# Fitting an antibody to cytochrome c oxidase assembly factor 6

A helical surface rich in serines and charged side chains poses a chemical problem: its polar groups are already well served by water, and it offers little hydrophobic area to bury. An antibody Fv faces such a site on cytochrome c oxidase assembly factor 6 from Lipomyces. Structures and binding effects alike are computed here, not measured.

Target: MAKLHSSEREDTQVVTRSEREKCWIARDKYFACLDKNRIMSVANQDSSMCANERSDVDSLCRQSWVDYFIQRRERNLQIDAMKRFRTQQAYDELEARESASREELRNKFVKR

Starting design: VH: EVQLQQSGPVLVKPGASVKISCKASGYDFTDNAMHWVRQSNGKSLEWIGRIHPFYDTASYKHNFKDKASLTVDKSSSTAYMELHSLTSEDSAVYYCARGDFDYWGQGTTLTVSS VL: QAVVTQESALTTSPGETVTLTCRSSTGAVTTSNFANWVQEKPDHLFTGLIAGTSNRLPGVPARFSGSLIGDKAALTITGAQTEDEAIYFCALGYRGLWVFGGGTKLTVL

Computed backbone of the complex, before any changes:
Amino acid sequence: MAKLHSSEREDTQVVTRSEREKCWIARDKYFACLDKNRIMSVANQDSSMCANERSDVDSLCRQSWVDYFIQRRERNLQIDAMKRFRTQQAYDELEARESASREELRNKFVKR
Amino acid sequence: EVQLQQSGPVLVKPGASVKISCKASGYDFTDNAMHWVRQSNGKSLEWIGRIHPFYDTASYKHNFKDKASLTVDKSSSTAYMELHSLTSEDSAVYYCARGDFDYWGQGTTLTVSS
Amino acid sequence: QAVVTQESALTTSPGETVTLTCRSSTGAVTTSNFANWVQEKPDHLFTGLIAGTSNRLPGVPARFSGSLIGDKAALTITGAQTEDEAIYFCALGYRGLWVFGGGTKLTVL
Repeated sequence: MAKLHSSEREDTQVVTRSEREKCWIARDKYFACLDKNRIMSVANQDSSMCANERSDVDSLCRQSWVDYFIQRRERNLQIDAMKRFRTQQAYDELEARESASREELRNKFVKR
Repeated sequence: EVQLQQSGPVLVKPGASVKISCKASGYDFTDNAMHWVRQSNGKSLEWIGRIHPFYDTASYKHNFKDKASLTVDKSSSTAYMELHSLTSEDSAVYYCARGDFDYWGQGTTLTVSS
Repeated sequence: QAVVTQESALTTSPGETVTLTCRSSTGAVTTSNFANWVQEKPDHLFTGLIAGTSNRLPGVPARFSGSLIGDKAALTITGAQTEDEAIYFCALGYRGLWVFGGGTKLTVL
């Protein structure tokens, strides 16, 4: 079964620095591909994007690490989206205040 | 155009080893993994394993771990599969295929006969 | 060990819609299995059609589409043509390892 062939390390086996570095590079390439295709959640797709890059991650990384990296990416993207939403809301409020101030000044000038 | 050109047919006796080549052209060889697949009796396909030239690492289906050894030569854009301890059950047509199974080599017929 | 099962043979007519399926012995096929579809024509001519469940590969006619239907991966040929007579294999990924189905022989009469 594919699960038994993954490099999942449930016992005392040690992952070398070289193996870890290859895993991290493969992860970053997979996430870059997901970013390029605007994929926010891996689990919620009707289609599997970046299959070639995902196969590299699956072969080079322990499965528990793959699950962790994907969960962390999704959480970070959700946090970033929330920050952008709040920043845009603040910017929209500032523009509304400046527009109201311009209109208030015009009204004073015209009554004169 | 993407092309995968495999080495020619091989006839060997049981117990021998053979090395099959797959020369890639028309794309950056290091950007894609290469799969190896065999077709027995002109019908069923068996996935043997996969090697990625950039990482220079291979993964194998469990039953092929002792049968096949996958390597690459980046300077010649060529993937290799060495098959060990051959028996008549290994007689098949062997294919290389690019990472999305999109492009396939023409096949290499291996006949193991006493 | 996973077994991938396909219909052994299907017959259709030109202009008809036909659906080929691909079942996994381990459970429902999901997008995590990255279902691939490959066409074998006479003289051992293998060509990829669909990668990653539904992504049509370049140069593949629009009548070929991939999807998940129920617990299976599916290849649908909408408006089959006589040149579509071929053997169709699916391949399912399992954490970086792959298993091919037995292939479906499609006859177009």

Numbering is sequential along each chain and follows no antibody scheme. Binder residues are marked heavy or light. Each mutant is made from, and compared with, the running best, initially the starting design.

## 1. Heavy N32S

Problem: What does shortening a polar CDR-H1 side chain with heavy N32S do?

Solution: The mutant ranks about the same and is not kept. Asparagine hydrogen-bonds to target N52, which serine hardly reaches. A new bond from heavy R50 to the target S55 backbone may compensate.

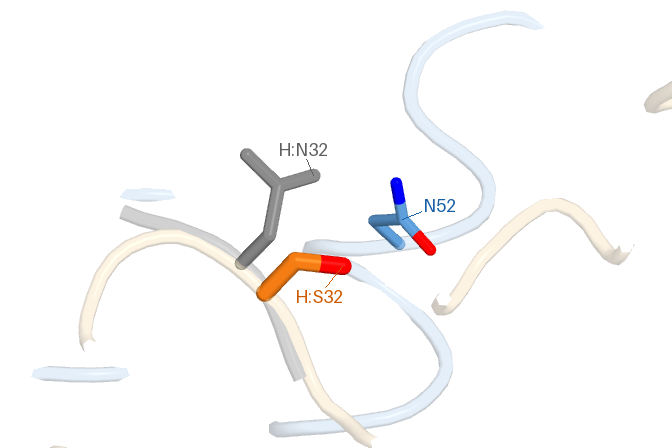
Heavy N32S beside target N52, with the old side chain gray, the new one orange and the target blue. In every panel, a dashed line is a polar contact in that particular model; only those that persist from model to model count as bonds in the text.

## 2. Heavy R50E

Problem: How does heavy R50E, a charge reversal in CDR-H2, fare?

Solution: It ranks far lower. Arginine forms a salt bridge with target D56, hydrogen-bonds to the target N52 backbone and rests against target S55. The mutant has no reliable pose, but glutamate plausibly repels the aspartate.

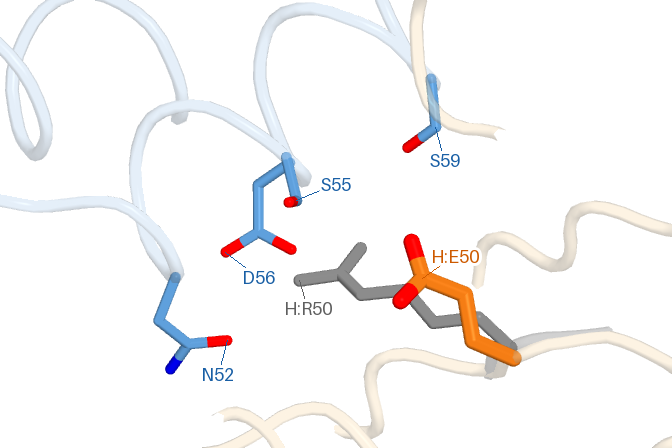
Heavy R50E laid onto the earlier pose, with target N52, S55, D56 and S59.

## 3. Heavy R50N

Problem: What about a neutral amide there, heavy R50N?

Solution: The predicted effect is negative. No dependable pose emerges, but asparagine lacks the charge for arginine's salt bridge and probably the reach for its other contacts.

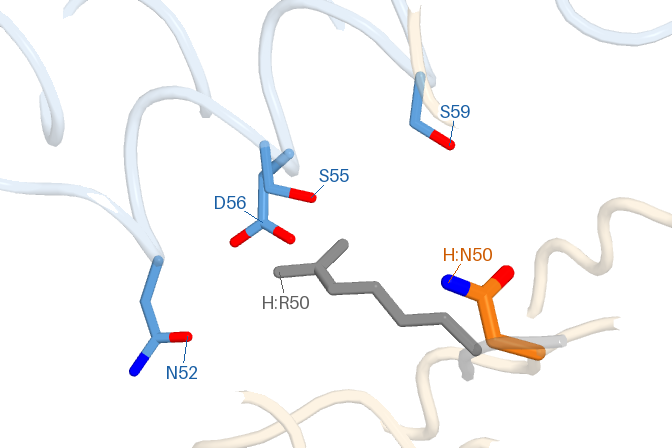
Heavy R50N with target N52, S55, D56 and S59.

## 4. Heavy R50D

Problem: Where does a short acid, heavy R50D, rank?

Solution: It is far inferior by the score, and its placement is uncertain. Both acids cost more than asparagine, suggesting that repulsion from target D56 compounds the loss of the salt bridge. Arginine stays.

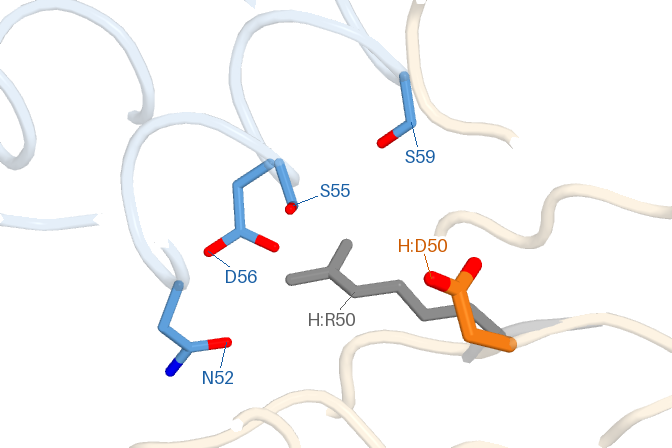
Heavy R50D superimposed on the earlier pose, near target N52, S55, D56 and S59.

## 5. Heavy Y55W, light N55K

Problem: What follows from heavy Y55W in CDR-H2 with light N55K in CDR-L2?

Solution: The modelled interaction gets weaker. Tyrosine lies against target I25, A26, D56 and L60, while asparagine hydrogen-bonds to target S47 and the S48 backbone. Either larger replacement might fit poorly, but there is no trustworthy pose to inspect.

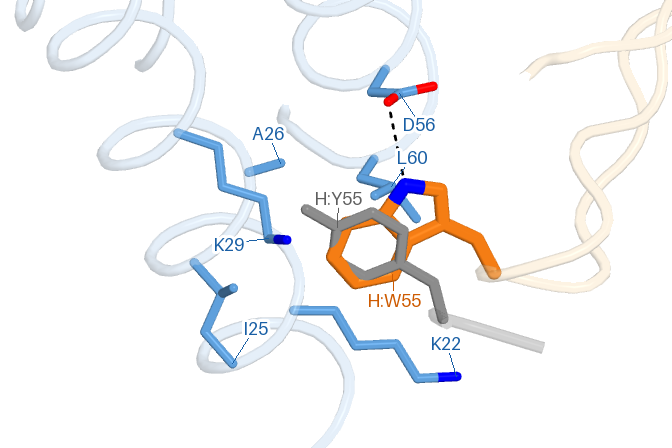
Heavy Y55W among target K22, I25, A26, K29, D56 and L60.

## 6. Heavy Y55D, light G52Q

Problem: How does heavy Y55D combine with light G52Q in CDR-L2?

Solution: The pair is predicted to impair binding greatly, and the model cannot settle on a pose. Aspartate would bring charge to the tyrosine's largely nonpolar patch, near target D56. Glutamine may crowd the spot where glycine's backbone bonds to target S47 and S48.

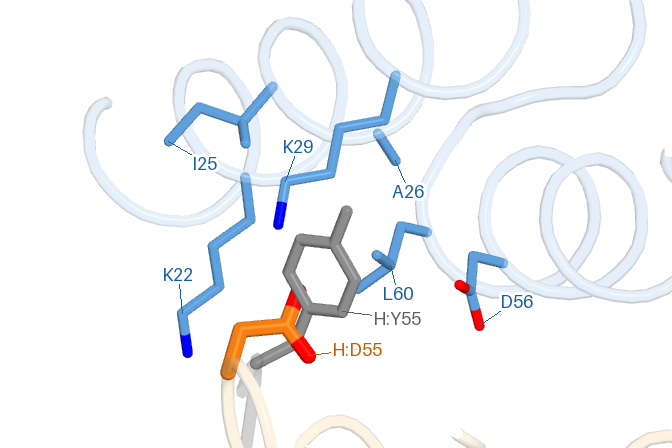
Heavy Y55D laid onto the earlier pose, near target I25, A26, D56 and L60.

## 7. Light S54A, light L97I

Problem: What do light S54A in CDR-L2 and light L97I in CDR-L3 change?

Solution: The predicted effect is roughly neutral, so the running best stands. Serine's hydrogen bond to target S47 and leucine's contact with target H5 disappear, as does the bond from heavy N32 to target N52. These contacts seem to contribute little here.

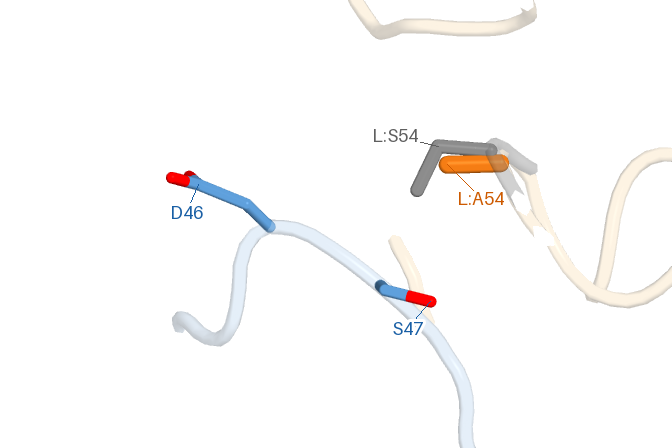
Light S54A beside target D46 and S47.

## 8. Light F34I

Problem: What happens when light F34I trades a CDR-L1 ring for a branched side chain?

Solution: The mutant ranks higher and becomes the running best. Phenylalanine touches target S48, A51 and R54, whereas isoleucine meets target R54 and S55. The pose shifts, bringing heavy T57 against target K22 and light A2 and T26 to the target's N-terminus. The smaller hydrophobe may let the helix seat more comfortably.

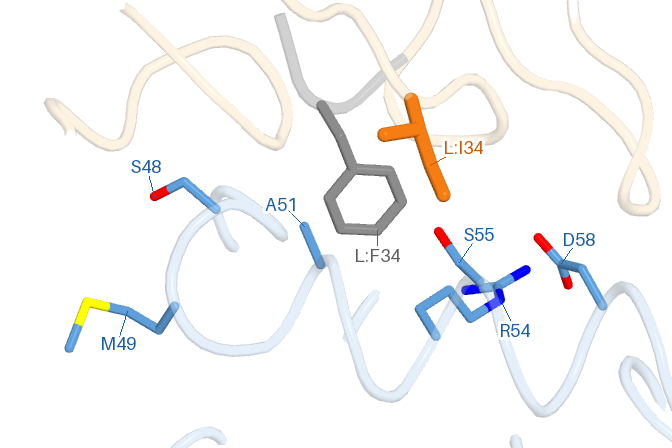
Light F34I facing target S48, A51, R54 and S55.

## 9. Heavy F54R, heavy Y55F

Problem: How do the neighbouring CDR-H2 substitutions heavy F54R and Y55F fare?

Solution: The predicted effect is strongly negative, with no reliable pose. Heavy F54 only grazes target I25 and K29, but arginine there could repel that lysine. Heavy Y55, set among target K22, I25, A26, D56 and L60, loses its hydroxyl. Either change could be responsible.

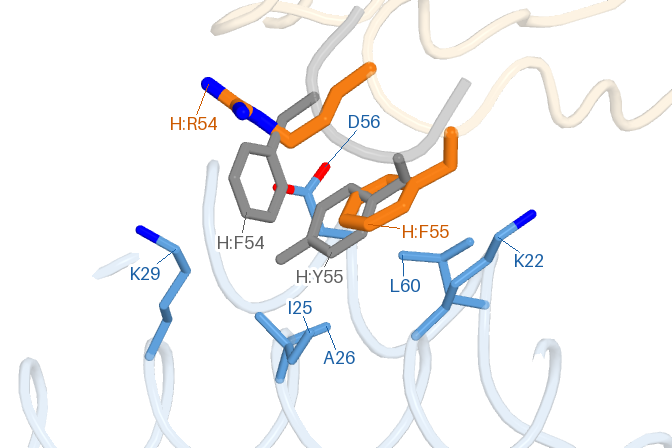
Heavy F54R and Y55F with target K22, I25, A26, K29, D56 and L60.

## 10. Heavy T57V, heavy D100N

Problem: What comes of heavy T57V in CDR-H2 with heavy D100N in CDR-H3?

Solution: The modelled interaction gets stronger, and both are carried forward. Valine keeps threonine's contacts with target K22 and L60, presumably suiting their hydrocarbon portions better. Asparagine settles against target N52, which aspartate only brushes. The pose shifts, light T31 reaches target A43 and Q45, and light A2 and T26 lose their contacts. Neither substitution can be credited alone.

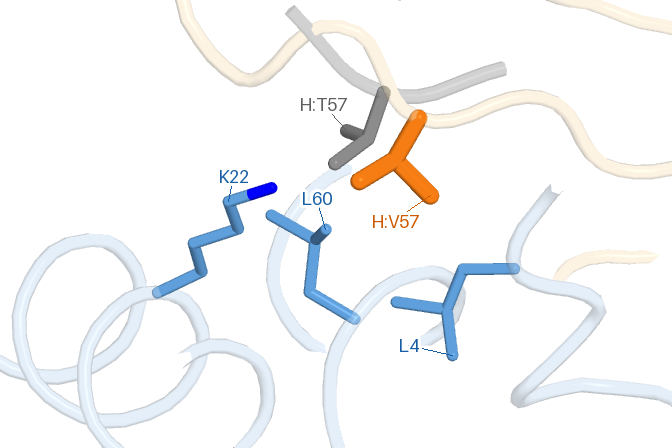
Heavy T57V near target L4, K22 and L60.

## 11. Light G52A

Problem: What does a single added methyl, light G52A, do?

Solution: The mutant ranks far lower. Glycine's backbone hydrogen bond to target S48 gives way to alanine packing against target S48 and A51. The bonds from light S54 to target S48 and from heavy R50 to the target S55 backbone also vanish. The methyl probably obstructs a close approach.

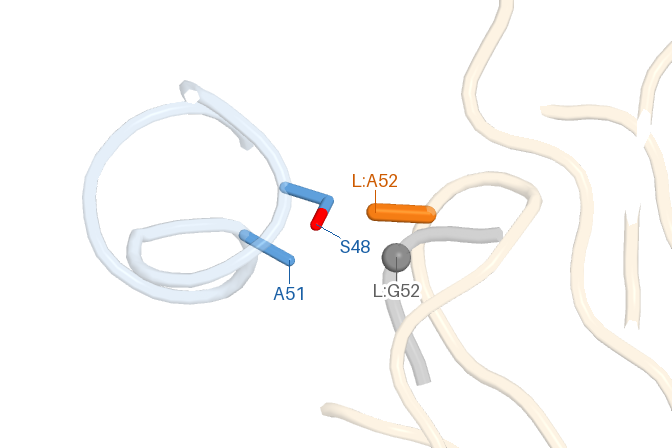
Light G52A beside target S48 and A51.

## 12. Heavy F54G, light I34F

Problem: What if heavy F54G removes one ring while light I34F restores another?

Solution: The result is far inferior by the score and cannot be posed with confidence. Giving up isoleucine, which lies against target R54 and S55, reverses an earlier gain. Heavy F54 makes little contact, but glycine might loosen CDR-H2.

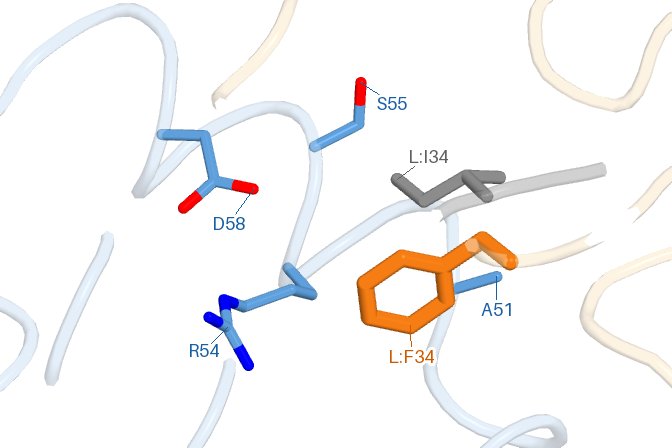
Light I34F with target A51, R54, S55 and D58.

## 13. Light I34K, light G52D

Problem: How does the site respond to two new charges, light I34K and G52D?

Solution: The modelled interaction gets much weaker, and the pose is unresolved. Lysine would replace a nonpolar contact with like charge beside target R54. Aspartate would add bulk where glycine approaches target S48.

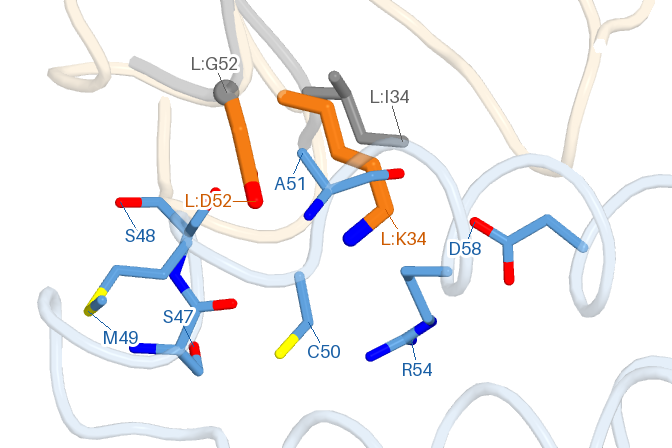
Light I34K and G52D laid onto the earlier pose, near target S47, S48, A51 and R54.

## 14. Heavy V57I, light G96S

Problem: What do two small enlargements, heavy V57I and light G96S in CDR-L3, bring?

Solution: They are predicted to impair binding greatly. Isoleucine keeps valine's contact with target L60 but loses K22, while serine meets target S59, which glycine scarcely reaches. In the shifted pose, heavy H52 loses its hydrogen bond to target D56 and heavy Y55 leaves target I25. Contacts gained elsewhere apparently do not compensate.

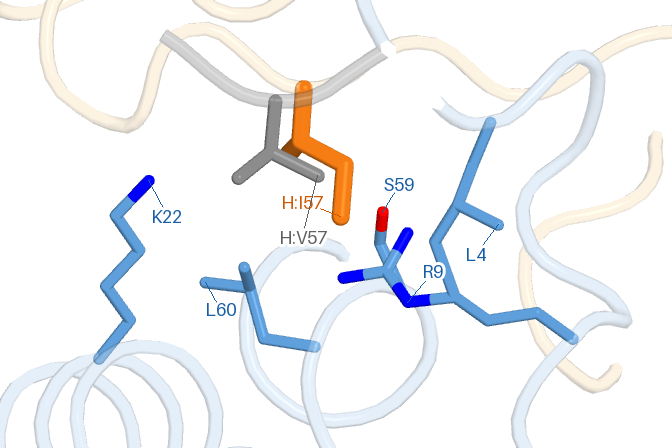
Heavy V57I near target K22, S59 and L60.

## 15. Heavy F101Y, light L97P

Problem: Where does heavy F101Y in CDR-H3 with light L97P in CDR-L3 rank?

Solution: It ranks higher and becomes the running best. Leucine only skims target S7 and E8, and neither the old phenylalanine nor the two new residues touch the target steadily, so direct contacts do not explain the gain. Elsewhere, heavy S59 gains a hydrogen bond to target S59 as heavy R50 switches from bonding to packing there, and light T31 bonds to the target V42 backbone. Altered loop shape is one possible cause.

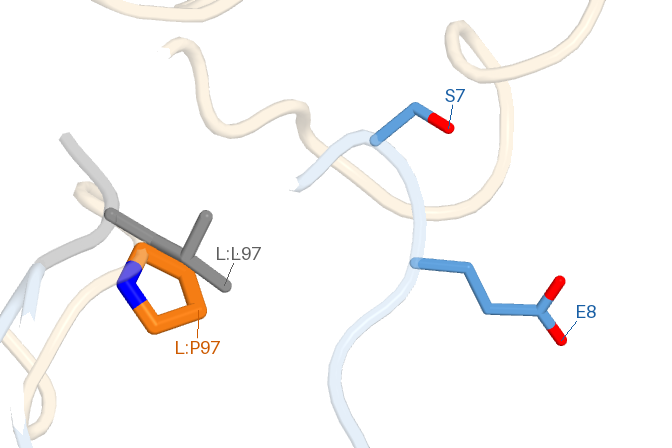
Light L97P with target S7 and E8.

## What this target wants

The overall best carries heavy T57V, D100N and F101Y with light F34I and L97P. It ranks far higher than the start, and its predicted interface is moderately confident.

Final design: VH: EVQLQQSGPVLVKPGASVKISCKASGYDFTDNAMHWVRQSNGKSLEWIGRIHPFYDVASYKHNFKDKASLTVDKSSSTAYMELHSLTSEDSAVYYCARGNYDYWGQGTTLTVSS VL: QAVVTQESALTTSPGETVTLTCRSSTGAVTTSNIANWVQEKPDHLFTGLIAGTSNRLPGVPARFSGSLIGDKAALTITGAQTEDEAIYFCALGYRGPWVFGGGTKLTVL

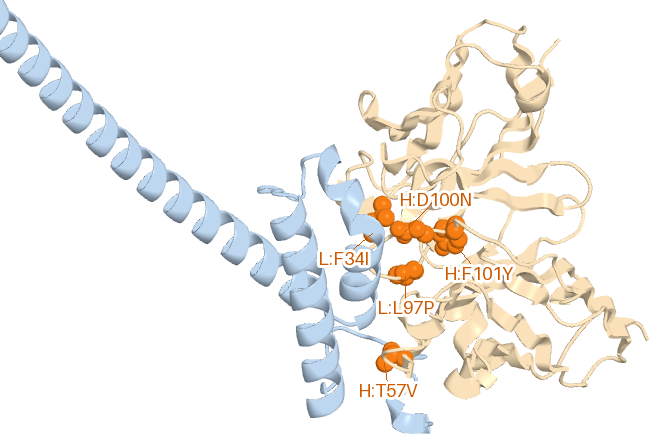
The final complex, with the target pale blue, the binder pale orange and side chains changed from the start as orange spheres.

On the heavy chain, the predictions favor a long, positive side chain, R50, paired with target D56 and supported by a hydrogen bond from heavy H52. Tyrosine at heavy 55 covers target K22, I25, A26 and L60, with compact valine at heavy 57 alongside, and a neutral amide at heavy 100 meets target N52. Those three preferences rest on paired substitutions only.

On the light chain, they favor a branched hydrophobe at 34 against target A51, R54 and S55, and glycine at 52, where even a methyl is costly. In the final model, light T31 and S54 add hydrogen bonds to the target backbone, and light R95 forms a salt bridge with target D67.

The predictions argue most clearly against acids at heavy 50 and side chains at light 52, and more tentatively against charge at light 34, extra bulk at heavy 57 or light 96, and disturbing the aromatic pair at heavy 54 and 55.